The binder covered a surface made mostly of loops, bordered by short stretches of helix and strand, on a flavodoxin-like domain-containing protein from Alteromonadaceae. The structures and binding changes described here were predicted by computation, not observed in experiments.

Target sequence: MSTRYSIIVGSMLGAAEYVADALAEVIREHNGQAEIHLEPALDDIPKDSVWVVCTSTHGAGDLPDNIQPFATSLENTDLSDISAYIVGLGDSSYDTFCFGAETMEGLLRKGGATLLEKPLHIDVLHHPIPEDEAVNWFRSRIRS

Starting binder, a 73-residue minibinder: RPPPRPGELYNAAEMTPADEEVRAEERAQRFLRLFPERSAEEVEAARLAILAVIKEDPEGGAEFFVLLVRAYR

In silico complex, binder last:
């Protein structure tokens, strides 16, 4: 039985998309199915899939533009059937490090989703190839 | 206002032009350390590109740096 994953991307410039591509490869190596959502819309994302939120942070702690409509849709949605992972990209030198991922965590928890792991915050100052960090983290979790 | 001292955080909402210049220089030096064969012209071009992004989107400079590294690896 193949587990379905929906990778929900927040990215303005594509860095989080590269991370999502790498995570999709890990899923497929473990006989899972992965679908990447670059313009996520709540109605398009199967609730019987495991959600993987993968987002950068912009401005002064803002979500990337492409994921903001999805985030807004979550504010009044029952997510109690959802299991999710969260991966955030950020810069630890700012007081807003990974606030994009923190926003998505707050919305998912408020809707009642189960976070399968503590959200991963990747500091791109120290990990300028963030997909390697995400893959190392995710591979050890997906085995279980 | 002077840039943050070592160990202090940048205030993303209140980046000054001096903060932006220091930030761009720090990222350009990281780029050179990752790719030490790059010319001074290439490093300066990277610095200017990073600065341009940071001026519009302080945290977005991080995403841009990831893409810059990806382009050279």
């Amino acid at each position: 039985m193949s587990t379905r994953y929906s990778i929900i991307v927040g990215s303005m410039l594509g860095a989080a998309e590269y991370v999502a591509d790498a995570l999709a490869e890990v899923i497929r190596e473990h006989n899972g199915q992965a679908e990447i959502h670059l313009e996520p819309a709540l109605d398009d994302i199967p609730k019987d899939s495991v959600w993987v939120v993968c987002t950068s942070t912009h401005g002064a702690g803002d979500l990337p533009d492409n994921i903001q409509p999805f985030a807004t849709s979550l504010e009044n949605t029952d997510l109690s059937d959802i299991s999710a992972y969260i991966v955030g990209l950020g810069d630890s030198s700012y007081d807003t490090f990974c606030f994009g991922a923190e926003t998505m965590e707050g919305l998912l928890r408020k809707g009642g989703a189960t976070l399968l792991e503590k959200p991963l915050h990747i500091d791109v100052l120290h990990h300028p190839i963030p997909e390697d960090e995400a893959v190392n983290w995710f591979r050890s979790r997906i085995r279980s | 206002r002077p840039p943050p001292r070592p160990g202090e955080l940048y205030n993303a909402a209140e980046m000054t032009p001096a903060d932006e210049e220091v930030r761009a220089e720090e990222r350009a030096q990281r780029f050179l350390r990752l790719f030490p064969e790059r010319s001074a012209e290439e490093v300066e071009a990277a610095r200017l590109a990073i600065l341009a992004v940071i001026k519009e989107d302080p945290e977005g400079g991080a995403e841009f740096f990831v893409l810059l590294v990806r382009a050279y690896r």

The binder's N-terminal loop lay along target S93, Y94 and D95, and its first helix faced target D91 and L125. Its third helix ran from the target loop around H58, past L13, A15 and Y18, to P128 and E131. Every mutation was made in the binder and judged against the parent sequence, the best design up to that point.

R30V left predicted affinity essentially unchanged. In the first helix, the arginine had lain against target L125 and hydrogen-bonded to its backbone, whereas valine only grazed that residue. The hydrogen bond therefore seemed dispensable, although a new one from binder E59 to the backbone of target F97 may have compensated.

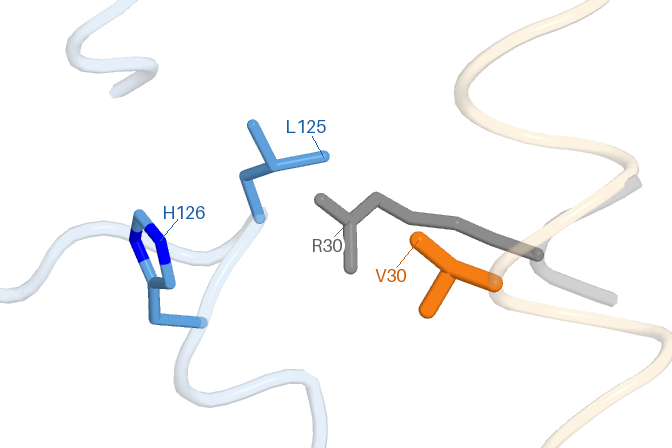
R30V beside target L125 and H126, with the old side chain in gray, the new one in orange and target residues in blue. In every panel, a dashed line is a polar contact in that particular model; only those that persist from model to model count as bonds in the text.

E63H+R70I was predicted to impair binding severely. Binder E63, in the third helix, had hydrogen-bonded to target S11, S56 and H58 and to the backbone from M12 through A15, an arrangement typical of an anion cradled by a loop's amide groups. Histidine traded that network for some packing and a bond to the backbone of target T57. Isoleucine at 70 still touched target Y18 but lost the salt bridge to E131, so either mutation could have been costly.

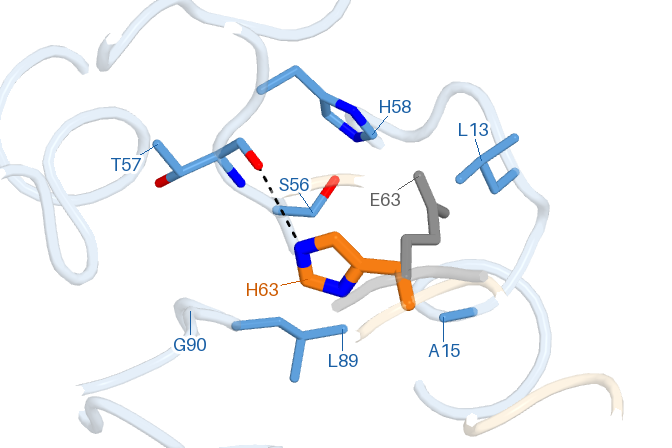
E63H among target L13, A15, S56, T57, H58, L89 and G90.

L9R+F65H ranked lower than the parent sequence. Arginine preserved the N-terminal loop's contacts with target S93, Y94 and D95 and added a hydrogen bond to the backbone of S92. In the third helix, phenylalanine had rested on target P128, while histidine lay against V124 instead. Both mutations put polar groups in place of hydrophobic ones, a plausible cost that could not be assigned to either alone.

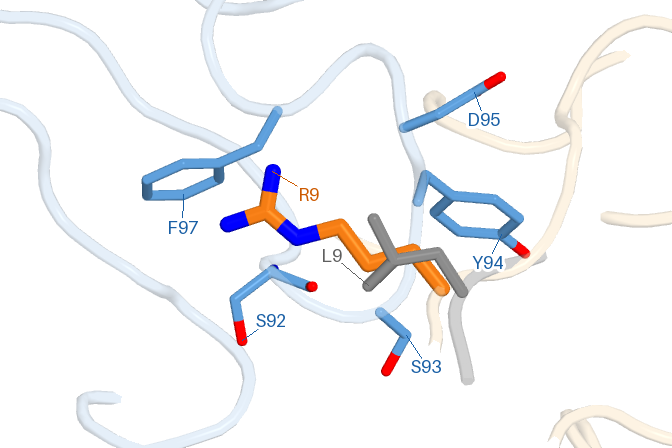
L9R with target S92, S93, Y94, D95 and F97.

With L34K, predicted affinity fell sharply. This first-helix leucine had only brushed target P128, and lysine similarly brushed I129, while binder F64 lost contact with target L13. Such modest changes did not explain the drop. Perhaps the leucine helped hold the binder's helices together in a way a charged side chain could not.

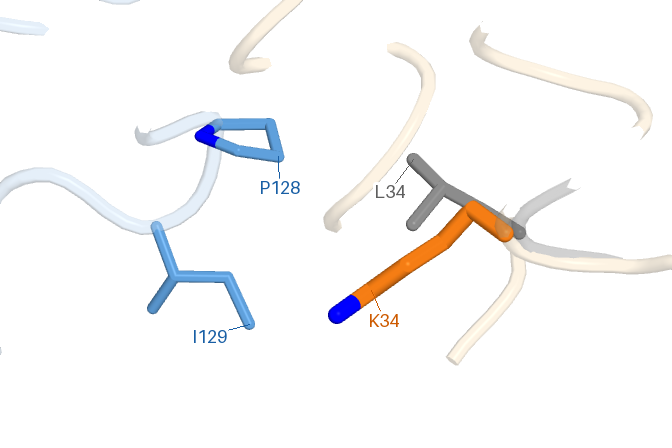
L34K near target P128 and I129.

L9P+D57L underperformed badly in silico. Binder D57, just before the third helix, had hydrogen-bonded to target H58 and the backbone of G59, and leucine found no stable contact there. Proline at 9 lost target S93, and the neighboring binder Y10 stopped packing against S93 and Y94. Lost polar bonds and a distorted loop were both credible causes, and the few contacts gained elsewhere apparently could not offset them.

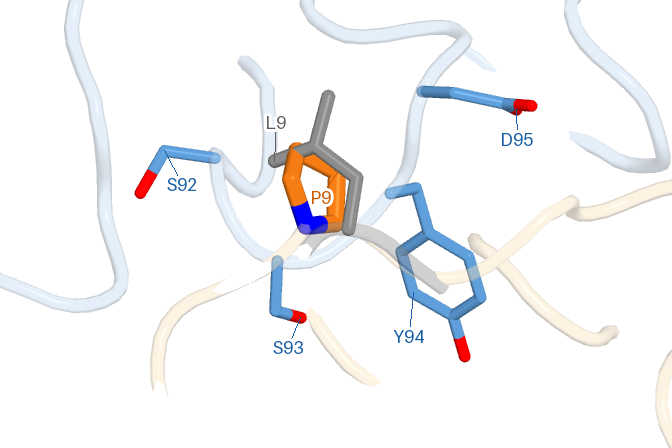
L9P alongside target S92, S93, Y94 and D95.

R30F ranked level with the parent sequence. The ring gave up arginine's hydrogen bond to the backbone of target L125 but lay against both L125 and P128, and binder E59 again reached the backbone of target F97. Together with the valine result, this suggested a tolerant position where extra hydrophobic contact earned little.

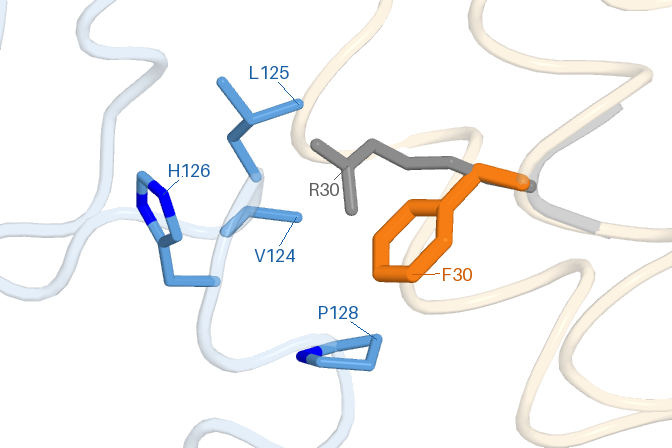
R30F with target V124, L125, H126 and P128.

F64M was expected neither to help nor to hurt. Methionine took over the phenylalanine's contact with target L13, and binder V53 also came to touch that leucine, while binder A12 and E59 lost some packing. A flexible hydrophobic side chain seemed to serve as well as a ring at this point on the third helix.

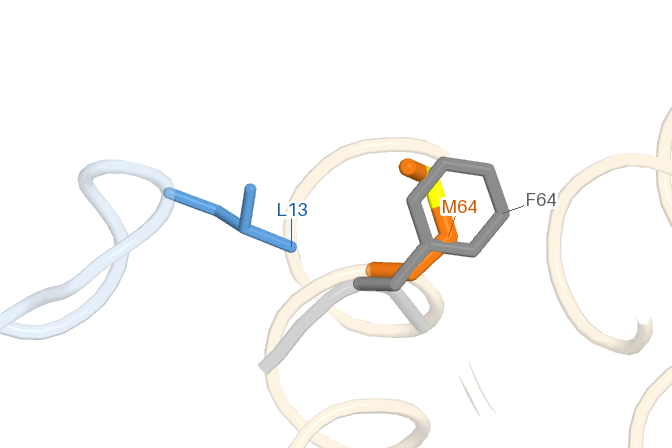
F64M next to target L13.

M15K+E63Q ranked far below the parent sequence, and the binder could not be placed on the target with confidence, so no new contacts could be read. Binder M15 had rested on target Y94, and lysine introduced a charge at that loop position. Glutamine retained the shape of E63 without its negative charge, which probably suited the target's backbone amides less well, although the pairing left this untested.

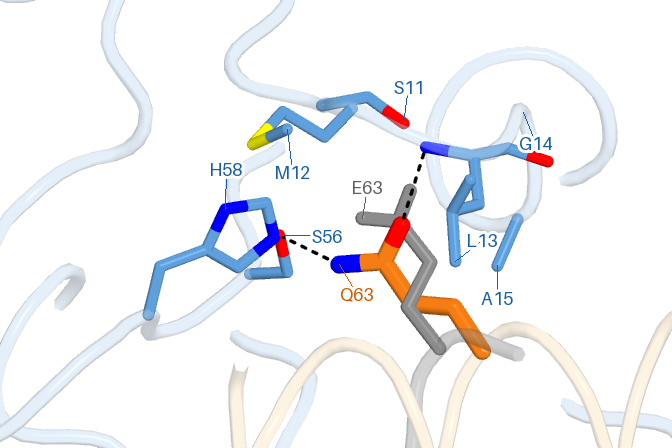
E63Q with target S11, M12, L13, G14, A15, S56 and H58.

For E63F+R70M, the prediction was a large loss of affinity. Phenylalanine packed among target A15, S56, L89 and V124 but could form none of the glutamate's hydrogen bonds, and binder E59 lost contacts with target H58 and G59. Methionine at 70 kept target Y18 without the salt bridge to E131. The new hydrophobic contacts appeared to be a poor exchange for the polar ones.

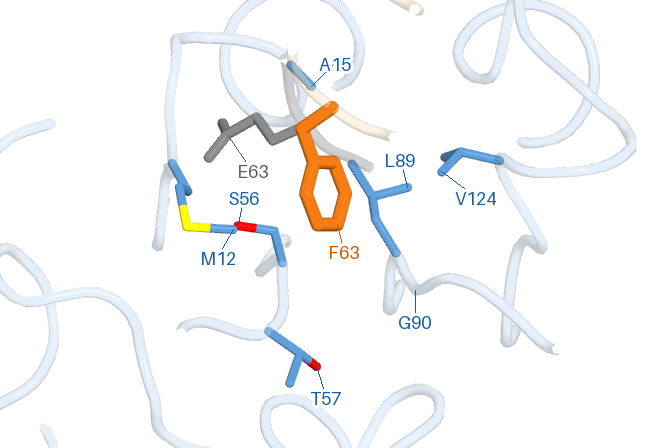
E63F among target M12, A15, S56, T57, L89, G90 and V124.

G60L+R70Y was expected to hurt binding. Binder G60, early in the third helix, had sat lightly against target L13, T57, H58 and G59. Leucine reached target M12 and L13, but binder P58 and E59 lost their hold on target G59, as though the added bulk had shifted the helix. Tyrosine at 70 also forfeited the salt bridge to target E131 while retaining Y18, which offered a second explanation.

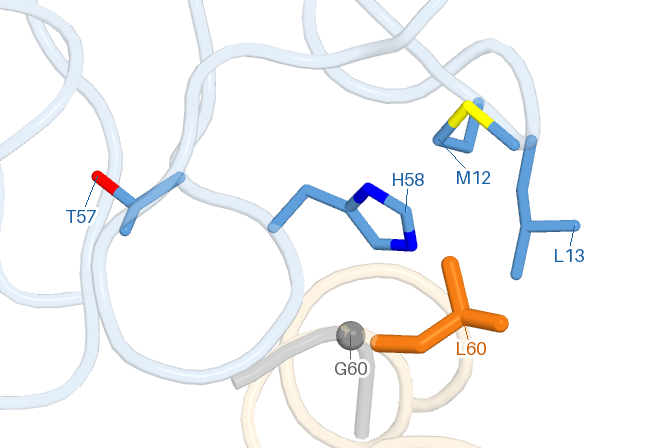
G60L near target M12, L13, T57 and H58.

R70M on its own lowered predicted affinity. Methionine still lay against target Y18, and the only contact lost was the salt bridge to E131, which pointed to the value of a positive charge near the end of the third helix. The decline was smaller than with E63F+R70M, implying that E63F had added a penalty of its own.

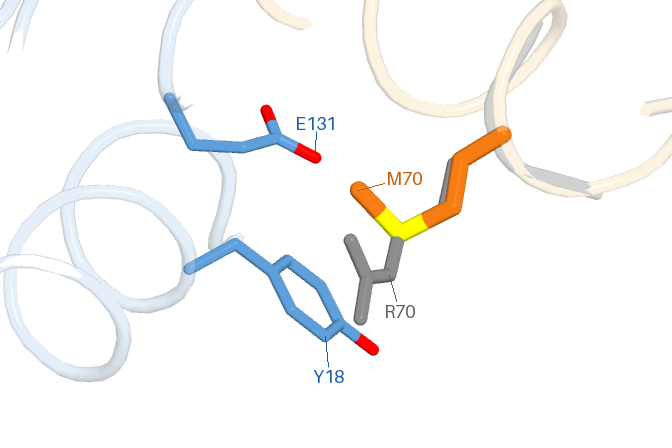
R70M with target Y18 and E131.

R30W+F64G was predicted to impair binding greatly. Tryptophan lay on target L125 and H126 without arginine's hydrogen bond, while glycine left target L13 almost untouched by position 64. Since position 30 had accepted other hydrophobic residues, glycine was the likelier culprit, removing a packing surface and possibly loosening the third helix. A cost from tryptophan's bulk could not be excluded.

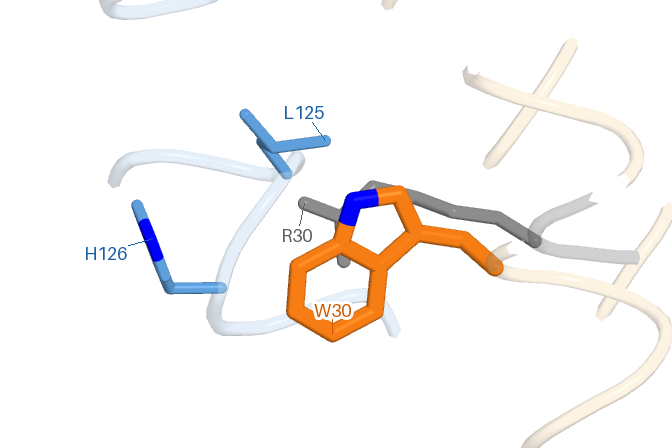
R30W beside target L125 and H126.

Y10N+V66F ranked much lower than the parent sequence. Asparagine kept the N-terminal loop's backbone hydrogen bond to target D95 but lost the one to S93, along with tyrosine's packing on S93 and Y94. Phenylalanine at 66 added target Y18 to valine's contacts with A15, V124 and P130, yet binder E63 lost its bond to the backbone of target M12 and binder F64 left target L13. Crowding beneath the third helix, a looser loop or both could have been responsible.

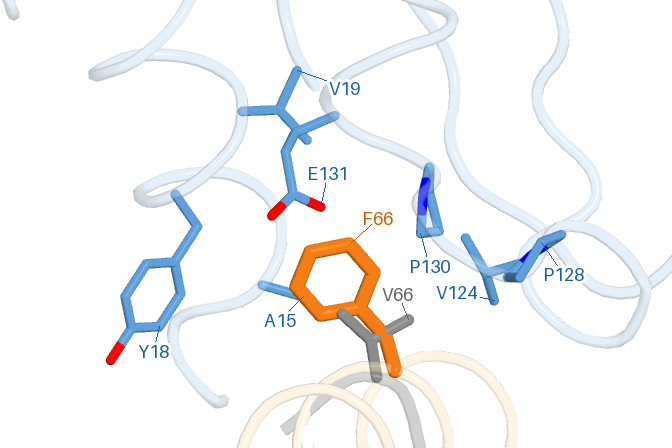
V66F among target A15, Y18, V19, V124, P128, P130 and E131.

V22E was predicted to improve binding, and this mutant became the parent sequence. Neither valine nor glutamate at this first-helix position made a lasting contact with the target, so the interface offered no direct explanation. Glutamate favors helices more than valine does and is better suited to solvent, so it may have stabilized the binder itself.

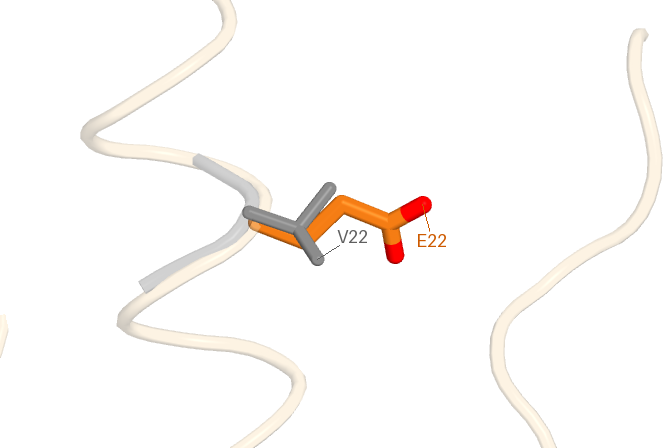
V22E, with no target residue near enough to be drawn.

A12H+G60Y fell far short of the new parent sequence in silico. Histidine in the N-terminal loop kept alanine's packing on target A60 and Y94 and bonded to T96, but the backbone hydrogen bond to D95 disappeared. Tyrosine at 60 lay against target L13 and H58, while binder D57 and P58 lost contacts with target H58, G59 and Y94. As with G60L, a larger residue at 60 accompanied a disturbance at the start of the third helix, though neither mutation had been tested alone.

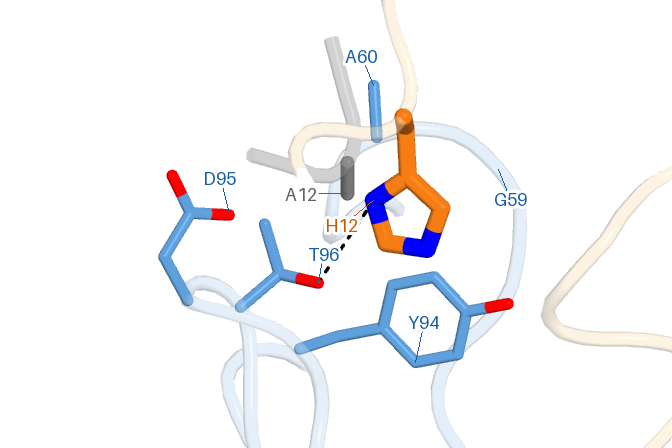
A12H with target G59, A60, Y94, D95 and T96.

R27Y+L67M raised predicted affinity, and both mutations joined V22E in the parent sequence. In the first helix, tyrosine replaced arginine's salt bridge to target D91 with a hydrogen bond and kept its contact with L125. In the third, methionine retained leucine's contacts with target L13, A15 and Y18 and extended to G14, perhaps because an unbranched chain followed that surface more closely. Binder E26 also gained target L125, and binder E59 bonded to the backbone of target F97. The benefit could not be divided between the two mutations.

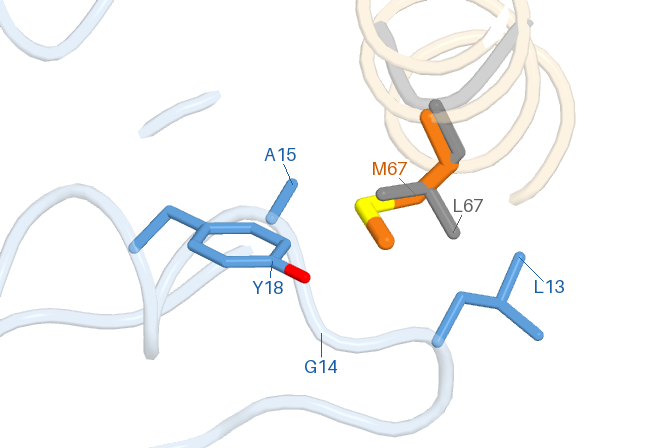
L67M against target L13, G14, A15 and Y18.

N11A made no appreciable difference to predicted binding and was not retained. Asparagine and alanine both merely skimmed target D95, suggesting that this side chain in the N-terminal loop contributed little, even though its neighbors lay directly on the target.

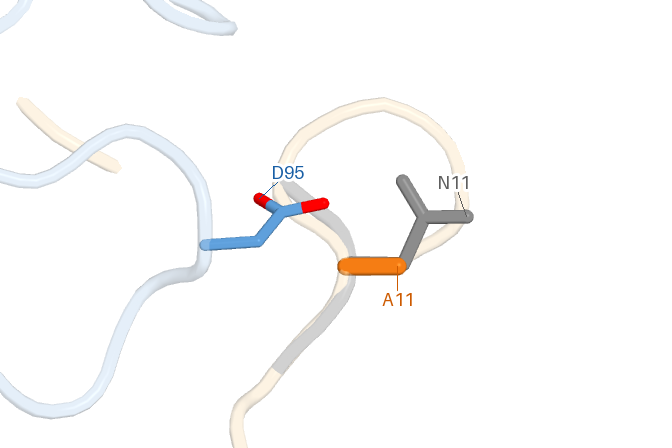
N11A near target D95.

L34A+E63F underperformed the parent sequence in silico. Binder L34, which by then rested on target P128, lost that contact as alanine. Phenylalanine at 63 packed widely against target L13, A15, S56, H58, L89 and V124, but the glutamate's hydrogen bonds were gone, as was the bond from binder E59 to target F97. The result was consistent with a preference for carboxylate in this pocket, although L34A may have shared the cost.

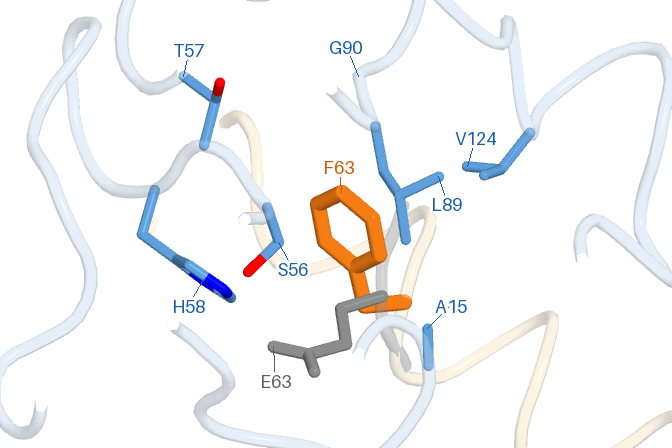
E63F with target A15, S56, T57, H58, L89, G90 and V124.

The best design carried V22E+R27Y+L67M. It ranked far higher than the starting binder, and its interface was predicted with confidence.

Final sequence: RPPPRPGELYNAAEMTPADEEERAEEYAQRFLRLFPERSAEEVEAARLAILAVIKEDPEGGAEFFVMLVRAYR

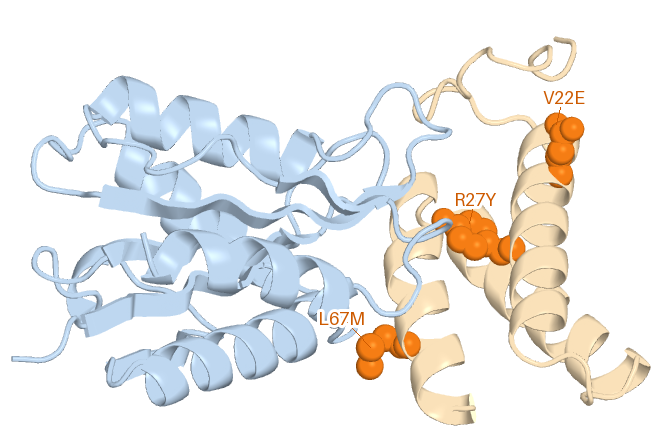
The final complex, with the target in pale blue, the binder in pale orange and side chains that differ from the start as orange spheres.

The predictions favored a binder that offered this target a carboxylate at position 63, bonded to target S11, S56, H58 and the backbone from M12 to A15. Every mutant lacking it ranked lower, though each carried a second mutation. Arginine at binder position 70, paired with target E131, was preferred to hydrophobic replacements. Binder D57, P58 and E59 held the target loop around H58, while binder L9, Y10 and A12 lay along the loop around Y94, and the best design kept them all.

Around those polar contacts, the predictions favored hydrophobic side chains of suitable size: phenylalanine or methionine at binder position 64 against target L13, valine at 66, and methionine at 67 in combination with tyrosine at 27. Glutamate was preferred to valine at 22, away from the interface, while positions 11 and 30 tolerated change. Lysine at 34 was strongly disfavored. On the less direct evidence of paired mutations, so were glycine at 64, large rings at 12, 60 or 66, and the exchange of polar anchors for additional hydrophobic contact.